Mutating a nanobody against a Streptomyces acyl carrier protein

The target was an acyl carrier protein from an unclassified Streptomyces. Its site spanned helices and adjoining loops, where a hydrophobic patch lay beside acidic side chains and arginines.

Target sequence: MDTIDPTDSLAVVAAAIAGEVEIATAELDLDCPIRSIPGLESVKLLRAIAEIERVRSVAIPDDFLFEAETARELAGLIEGLPKESS

Starting nanobody sequence: QVQLVESGGGLVQPGGRLRLSCAASGFTFGSIVIQWYRQSPGTERELVAAILVRYGIPDYGDSVKGRFTISRDNAKTTVYLEMNSLKPEDTATYYCSAFDDSEDYWGRGTQVTVSS

Structure prediction before any mutation:
């Protein structure tokens, strides 16, 4: 599987964040603090969260933004969320 | 059809207050970000405040932090910007923007003028 799977929480999180800072998804450091990602100002993080919610069909609790330090940790928390009913 | 309509601008004295409204229609109020930007002639557009509507999570530009408050009323599909302790440098056209479904939408803007 060489393409981004929209049900893969890590791939979706990485793509949403990388898109906001305009780098290739493969260049995003998944293990550095989200706050240290160059160009990821807080409004861009809010925008990435909205995109992740749309693609994964989940509602991301705001406490996840405080619990997760890295994109990998955030993806792990999101993976456990139930899908929203449409 | 997606629409954003700003209101509440006007002329106010320094130290005064105003409340701007952004009425959003055609959006599903949920996973969207509503943003306020401002621009004075000859300057670049500056982020003032933003809110992730589902949870009411706000963000503020440094120049307005502590003076402005962004909030939402999901029942009215409206976002508010409460502006306190206004200064002449807050004079600008204020634009409401929505980020929804990976696209940005813009209102027409409302003028705020802070002058004696």
């Amino acid at each position: 599987m060489d393409t981004i799977d929209p049900t893969d929480s890590l791939a979706v999180v990485a793509a949403a964040i990388a898109g906001e800072v305009e780098i290739a998804t493969a260049e995003l450091d998944l293990d550095c603090p989200i706050r240290s990602i160059p160009g990821l100002e807080s409004v861009k993080l809010l925008r990435a969260i909205a995109e992740i919610e749309r693609v994964r069909s989940v509602a991301i609790p705001d406490d996840f933004l405080f619990e997760a330090e890295t994109a990998r940790e955030l993806a792990g928390l999101i993976e456990g969320l139930p899908k929203e009913s449409s | 059809q997606v629409q954003l309509v700003e209101s509440g601008g006007g002329l106010v004295q320094p130290g005064g207050r105003l409340r701007l409204s952004c009425a959003a229609s055609g959006f599903t109020f949920g996973s969207i970000v509503i943003q306020w930007y401002r621009q004075s002639p000859g300057t670049e557009r500056e982020l003032v405040a933003a809110i992730l509507v589902r949870y009411g999570i706000p963000d503020y530009g440094d120049s307005v932090k502590g003076r402005f408050t962004i909030s939402r009323d999901n029942a009215k599909t409206t976002v508010y910007l409460e502006m306190n302790s206004l200064k002449p440098e807050d004079t600008a056209t204020y634009y409401c923007s929505a980020f929804d479904d990976s696209e940005d939408y813009w209102g027409r803007g409302t003028q705020v003028t802070v002058s004696s």

All structures and binding outcomes here were computed, and none came from an assay. Residues are numbered sequentially along each chain, not by an antibody scheme.

The first variant was V33G+L52V+D104Y. The binder's V33 in CDR1 had rested against target L46 and R47, L52 in CDR2 against target L46 and I49, and D104 in CDR3 had formed a salt bridge with target R47. In our computational screen, the combination was predicted to weaken binding greatly. No reliable pose emerged. Shrinking hydrophobic side chains while removing a charge pair plausibly undermined the interface, though no single mutation could be blamed.

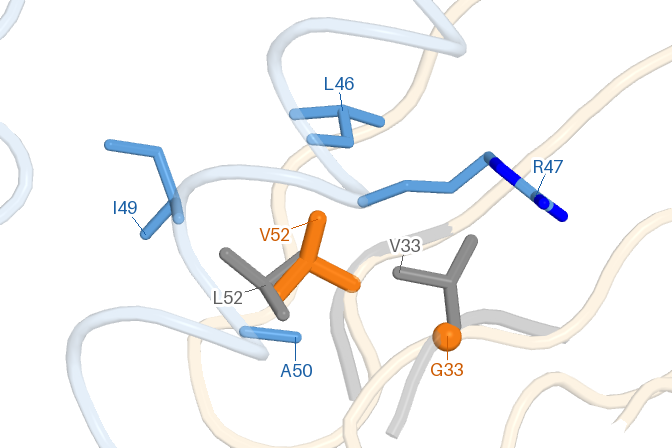
L52V and V33G are overlaid on the earlier pose near target L46, R47 and I49, with old side chains gray, new ones orange and target residues blue. The close-ups each come from a single predicted structure, whose polar contacts are dashed; the text counts only contacts that most of the models share.

Y55H changed a CDR2 tyrosine that lay against target I60 and hydrogen-bonded to its backbone. With it installed, the nanobody was predicted to be a far superior binder, and it became the best design so far. Histidine hydrogen-bonded to target E53 and D62 and leaned on E53, while binder S31 gained packing against target A50 and E53. The compact polar ring probably suited the space between the acids.

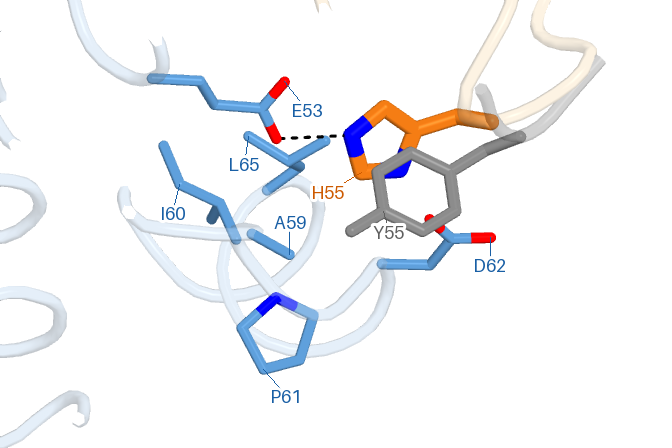
Y55H is shown with target E53, I60, D62 and L65.

G30I replaced a CDR1 glycine that had no lasting contact with the target. In this model, it appeared to improve binding, and it was carried forward. Isoleucine made no lasting contact either, and binder S31 lost its packing and hydrogen bond, so the contacts did not explain the gain.

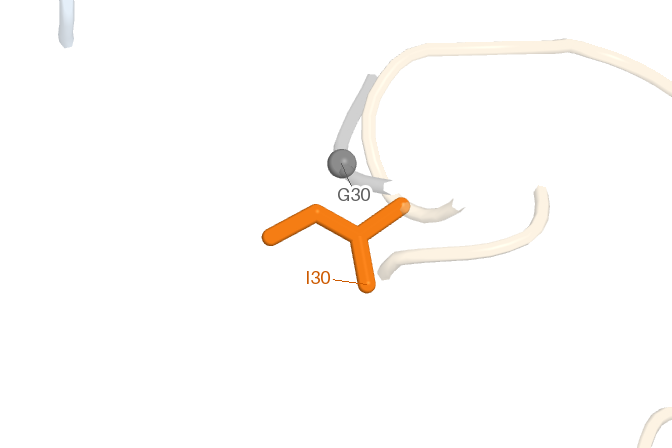
G30I is shown with no target residue near enough to draw.

S31Y enlarged a CDR1 serine that now only grazed target A50. The prediction marked it as probably neutral, and it was not kept. Tyrosine settled against target R54, but that contact apparently brought little net benefit.

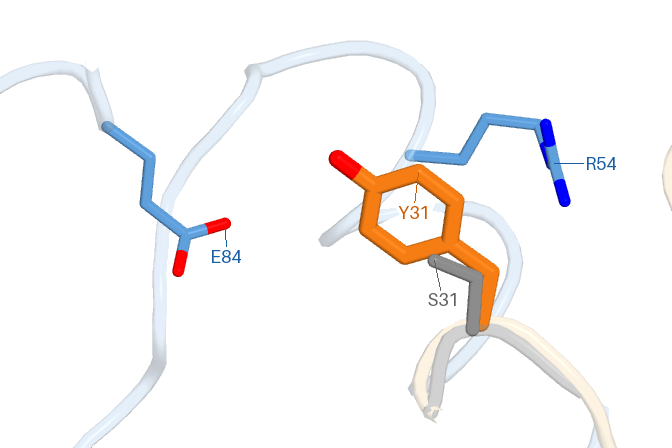
S31Y is shown with target R54 and E84.

L52D put an acid in place of the CDR2 leucine covering target L46, I49 and A50. Following this mutation, the target was expected to be bound far worse than by the best design so far. Aspartate retained packing only with target L46 and sat near the negative charge of E53. Lost hydrophobic contact and repulsion probably both contributed.

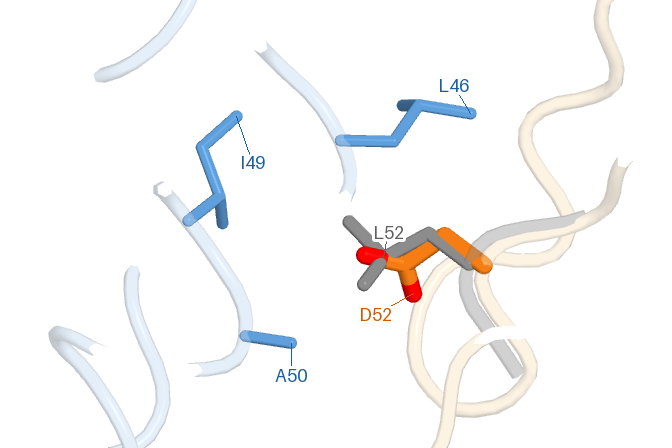
L52D is shown with target L46, I49 and A50.

F99W enlarged the CDR3 ring resting on target R47. Predicted binding went down. Tryptophan reached target A50 and E51 as well as R47, while binder S102 lost its hydrogen bond to E51. The larger ring may have crowded its neighbors, a reminder that broader contact need not mean a better fit.

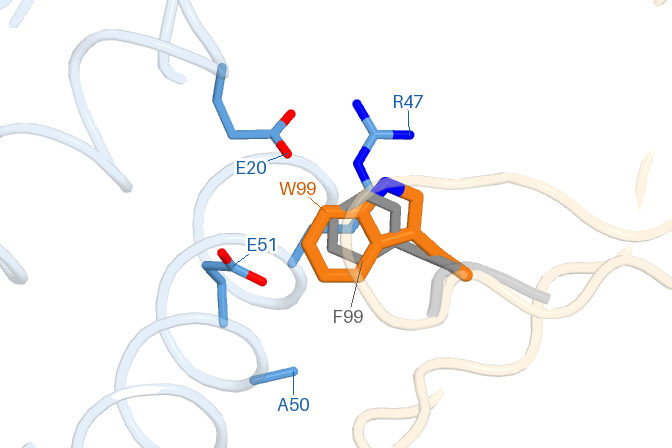
F99W is shown with target R47, A50 and E51.

R54E reversed the charge of the binder's CDR2 arginine, which formed salt bridges with target E53 and E84 and touched A59. The screen predicted much weaker binding. Glutamate found no stable partner, probably because the acids repelled it. Renewed contacts from binder S31 to target A50 and E53 did not compensate.

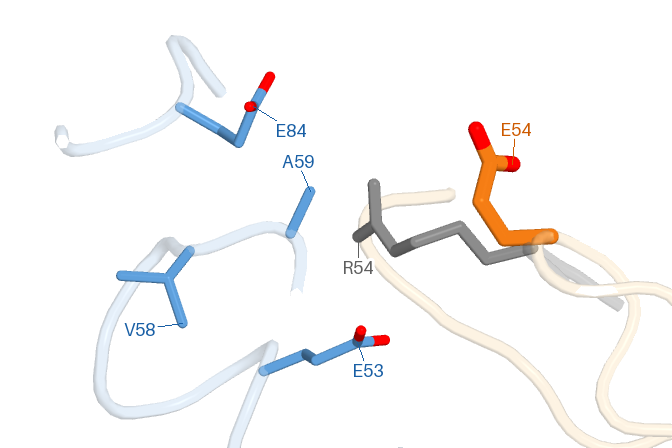
R54E is shown with target E53, A59 and E84.

F29S+S31Y+S102I altered CDR1 and CDR3 together. Binder F29 had no persistent target contact, S31 brushed target A50, and S102 hydrogen-bonded to target E51. With these installed, the nanobody was modelled as a far inferior binder. Y31 lay against target E53 and R54 and hydrogen-bonded to E84, and binder D101 gained contact with target E51, but I102 held nothing. Losing F29 may have disturbed the loop's own packing, although its effect was not isolated.

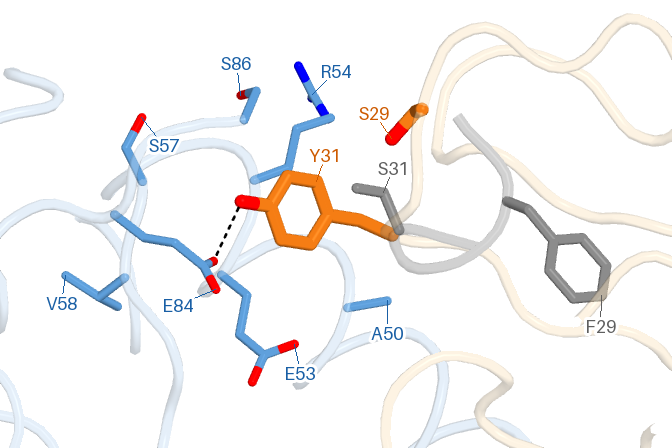
S31Y and F29S are shown with target A50, E53, R54 and E84.

H55K replaced the CDR2 histidine bonded to target E53 and D62. In this model, it appeared to leave the nanobody much worse at binding. Lysine formed salt bridges with those acids and bonded to the target's I60 backbone, but the packing on E53 disappeared. Shape may have mattered more here than complementary charge.

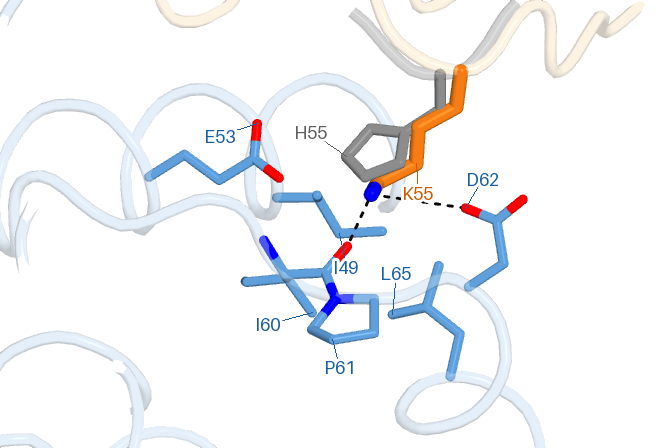
H55K is shown with target E53, I60 and D62.

R54H shortened the binder arginine that paired with target E53 and E84. The prediction marked it as probably a much worse binder. Histidine kept no steady contact, although binder S31 and S102 gained hydrogen bonds elsewhere. Being shorter and mostly uncharged, it likely could not span the acids.

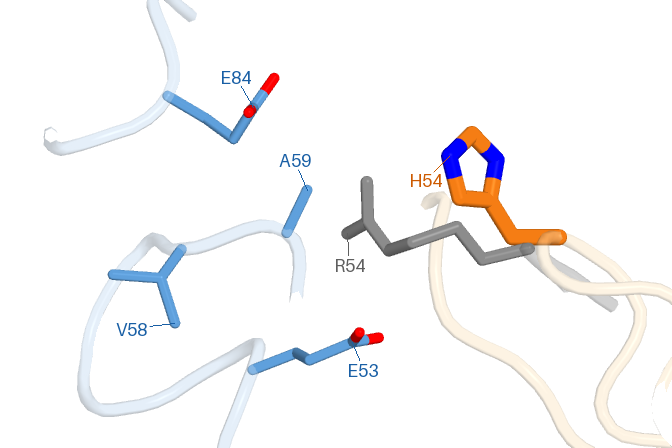
R54H is shown with target E53, A59 and E84.

S102G removed the CDR3 hydroxyl that bonded to target E51. Following this mutation, the target was expected to be bound about as well as by the best design so far, which kept its serine. Glycine scarcely reached E51, suggesting that the side-chain hydrogen bond contributed little.

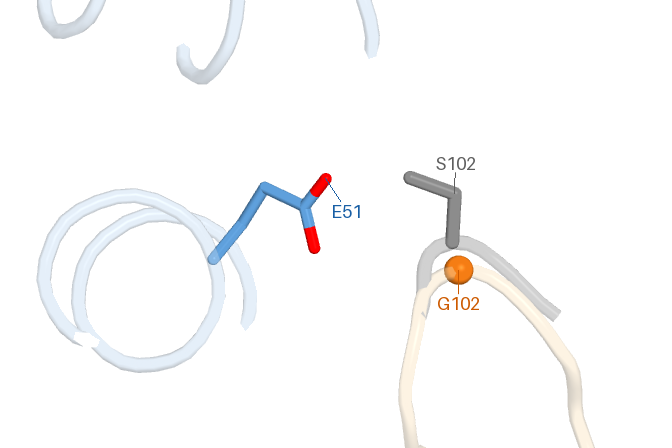
S102G is shown with target E51.

H55R placed a long, positive side chain where the binder's histidine linked target E53 and D62. Computed binding fell sharply. Arginine paired with those acids, bonded to the target's I60 backbone and lay along P61 and D62. Like lysine, it lost the packing on E53, and confining a flexible, charged group may have cost more than its contacts returned.

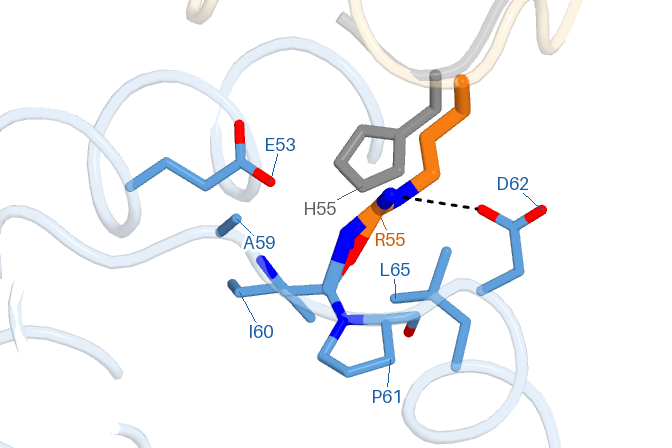
H55R is shown with target E53, I60, P61 and D62.

R54K+I57Y+S102L changed the binder arginine paired with target E53 and E84, a CDR2 isoleucine skimming target L46, D62 and L65, and the serine bonded to target E51. In our screen, the set was predicted to weaken binding greatly. K54 kept only the bridge to E84. Y57 and L102 packed against their predecessors' partners, but binder L52 lost target L46. The losses at positions 52 and 54 may have outweighed the added packing.

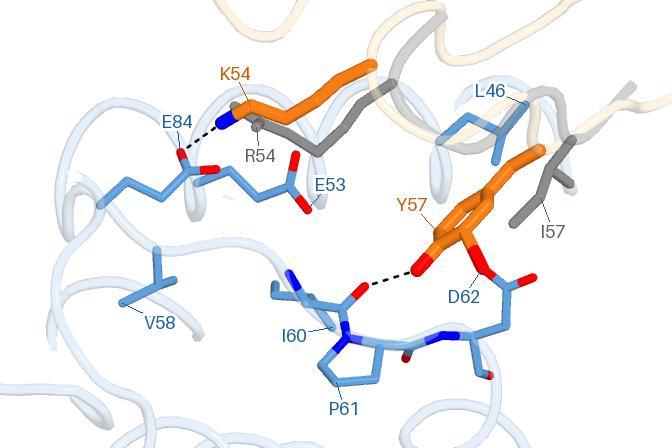
R54K and I57Y are shown with target L46, E53, D62 and E84.

I57L moved the branch point of the binder side chain lying loosely beside target L46, D62 and L65. With it installed, the nanobody was predicted to be an inferior binder. Leucine packed against target L46, and binder S31 and S102 gained hydrogen bonds, so the contacts offered no clear explanation.

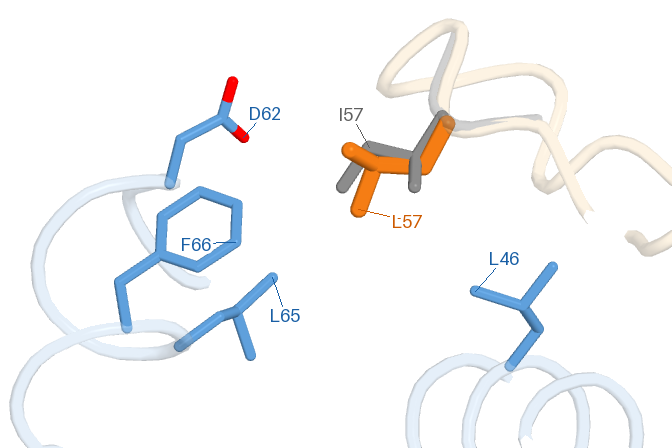
I57L is shown with target L46, D62, L65 and F66.

H55Y restored the original tyrosine in place of the histidine between target E53 and D62. In this model, it appeared to make binding much worse. Tyrosine hydrogen-bonded to target E53 and the I60 backbone and rested on D62, but lost the bond to D62 and the packing on E53. This again suggested that the smaller ring fitted better.

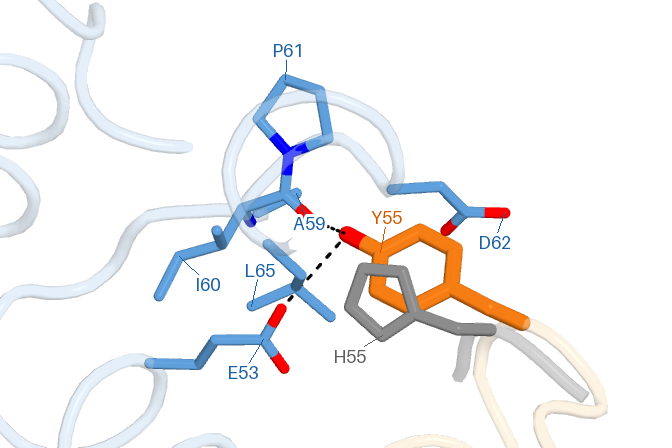
H55Y is shown with target E53, I60 and D62.

S31Y+I32S+D100F changed the serine grazing target A50, along with CDR1 and CDR3 residues that had no regular target contact. The prediction marked it as probably a better binder, and all three mutations were carried forward. Y31 packed against target E53 and R54 and hydrogen-bonded to E84, S32 brushed target A50, and F100 lay against target R54. Binder S102 added a backbone hydrogen bond with target E51. Aromatic rings around the target's arginine may have helped, but S31Y alone had appeared neutral, so the credit belonged to the set.

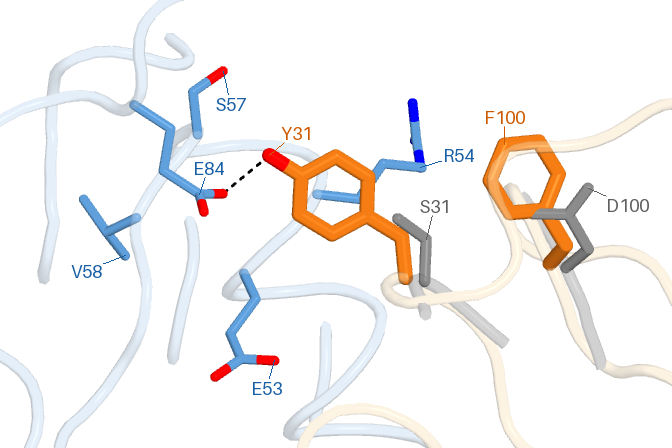
S31Y and D100F are shown with target E53, R54 and E84.

H55R was tried on this new background, where histidine bonded to target E53 and D62 and packed against E53 and L65. Following the mutation, the target was expected to be bound worse than by the best design so far. Arginine engaged target D62 and the I60 backbone but left E53 and L65, consistent with a poorer fit for the longer side chain.

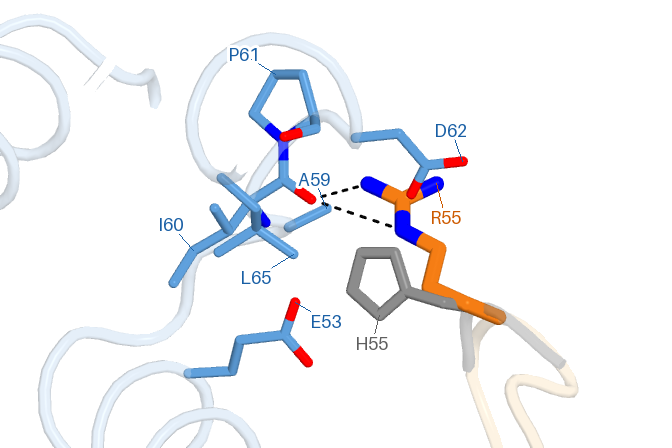
H55R is shown with target E53, I60, D62 and L65.

D101A removed a CDR3 acid that packed and formed a salt bridge with target R54 while sitting near target E51. Predicted binding stayed about level, and aspartate was retained. Alanine still touched target R54, so the lost attraction and the relieved repulsion may have cancelled.

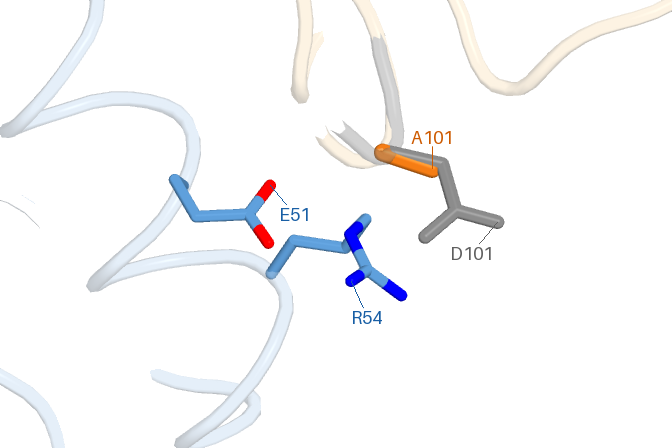
D101A is shown with target E51 and R54.

Y31E+H55L+S102G replaced the binder tyrosine contacting target E53, R54 and E84, the histidine linking target E53 and D62, and the serine bonded to target E51. The screen predicted a large loss of binding. E31 only skimmed target A50 and R54, L55 merely rested on target D62, and G102 kept the backbone bond. Binder R54 lost its bridge to target E84 and bonded to the I60 backbone. Since S102G had earlier appeared neutral, the other mutations were the likelier causes.

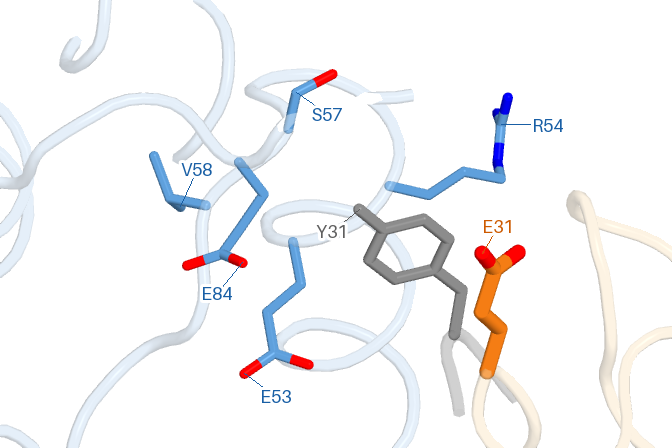
Y31E is shown with target E53, R54 and E84.

The best design overall carried G30I+S31Y+I32S+Y55H+D100F. It had a confidently modelled interface and was predicted to bind far better than the starting nanobody.

Final sequence: QVQLVESGGGLVQPGGRLRLSCAASGFTFIYSVIQWYRQSPGTERELVAAILVRHGIPDYGDSVKGRFTISRDNAKTTVYLEMNSLKPEDTATYYCSAFFDSEDYWGRGTQVTVSS

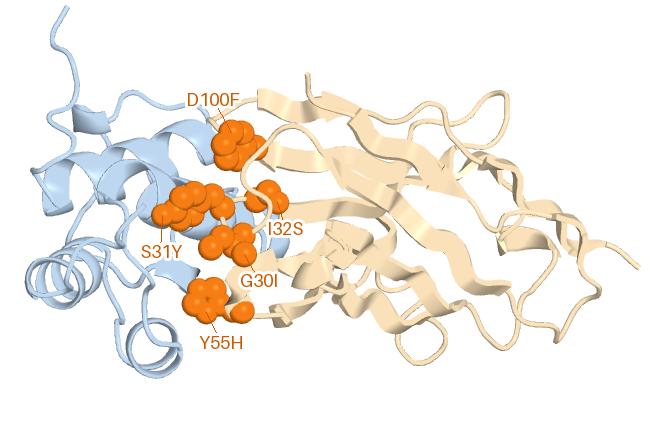
The final complex is shown with the target pale blue, the binder pale orange and the side chains that differ from the start as orange spheres.

Against this target, the predictions favored a precisely fitted CDR2: leucine at binder position 52 over the hydrophobic patch, arginine at 54 reaching target E53 and E84, and histidine at 55 between target E53 and D62. They also favored isoleucine at 30, for unclear reasons, and aromatic rings at 31 and 100 against target R54, introduced together with serine at 32. Binder V33, Q35, F99 and D104 surrounded target R47, while binder L47 and D59 met the target around V43, although most of these were never tested singly. Positions 101 and 102 each tolerated a smaller side chain.

The predictions disfavored acids at binder positions 52 and 54, histidine at 54, leucine at 57 and tryptophan at 99. They also disfavored lysine, arginine or tyrosine at 55, where a compact polar ring seemed to matter more than added salt bridges.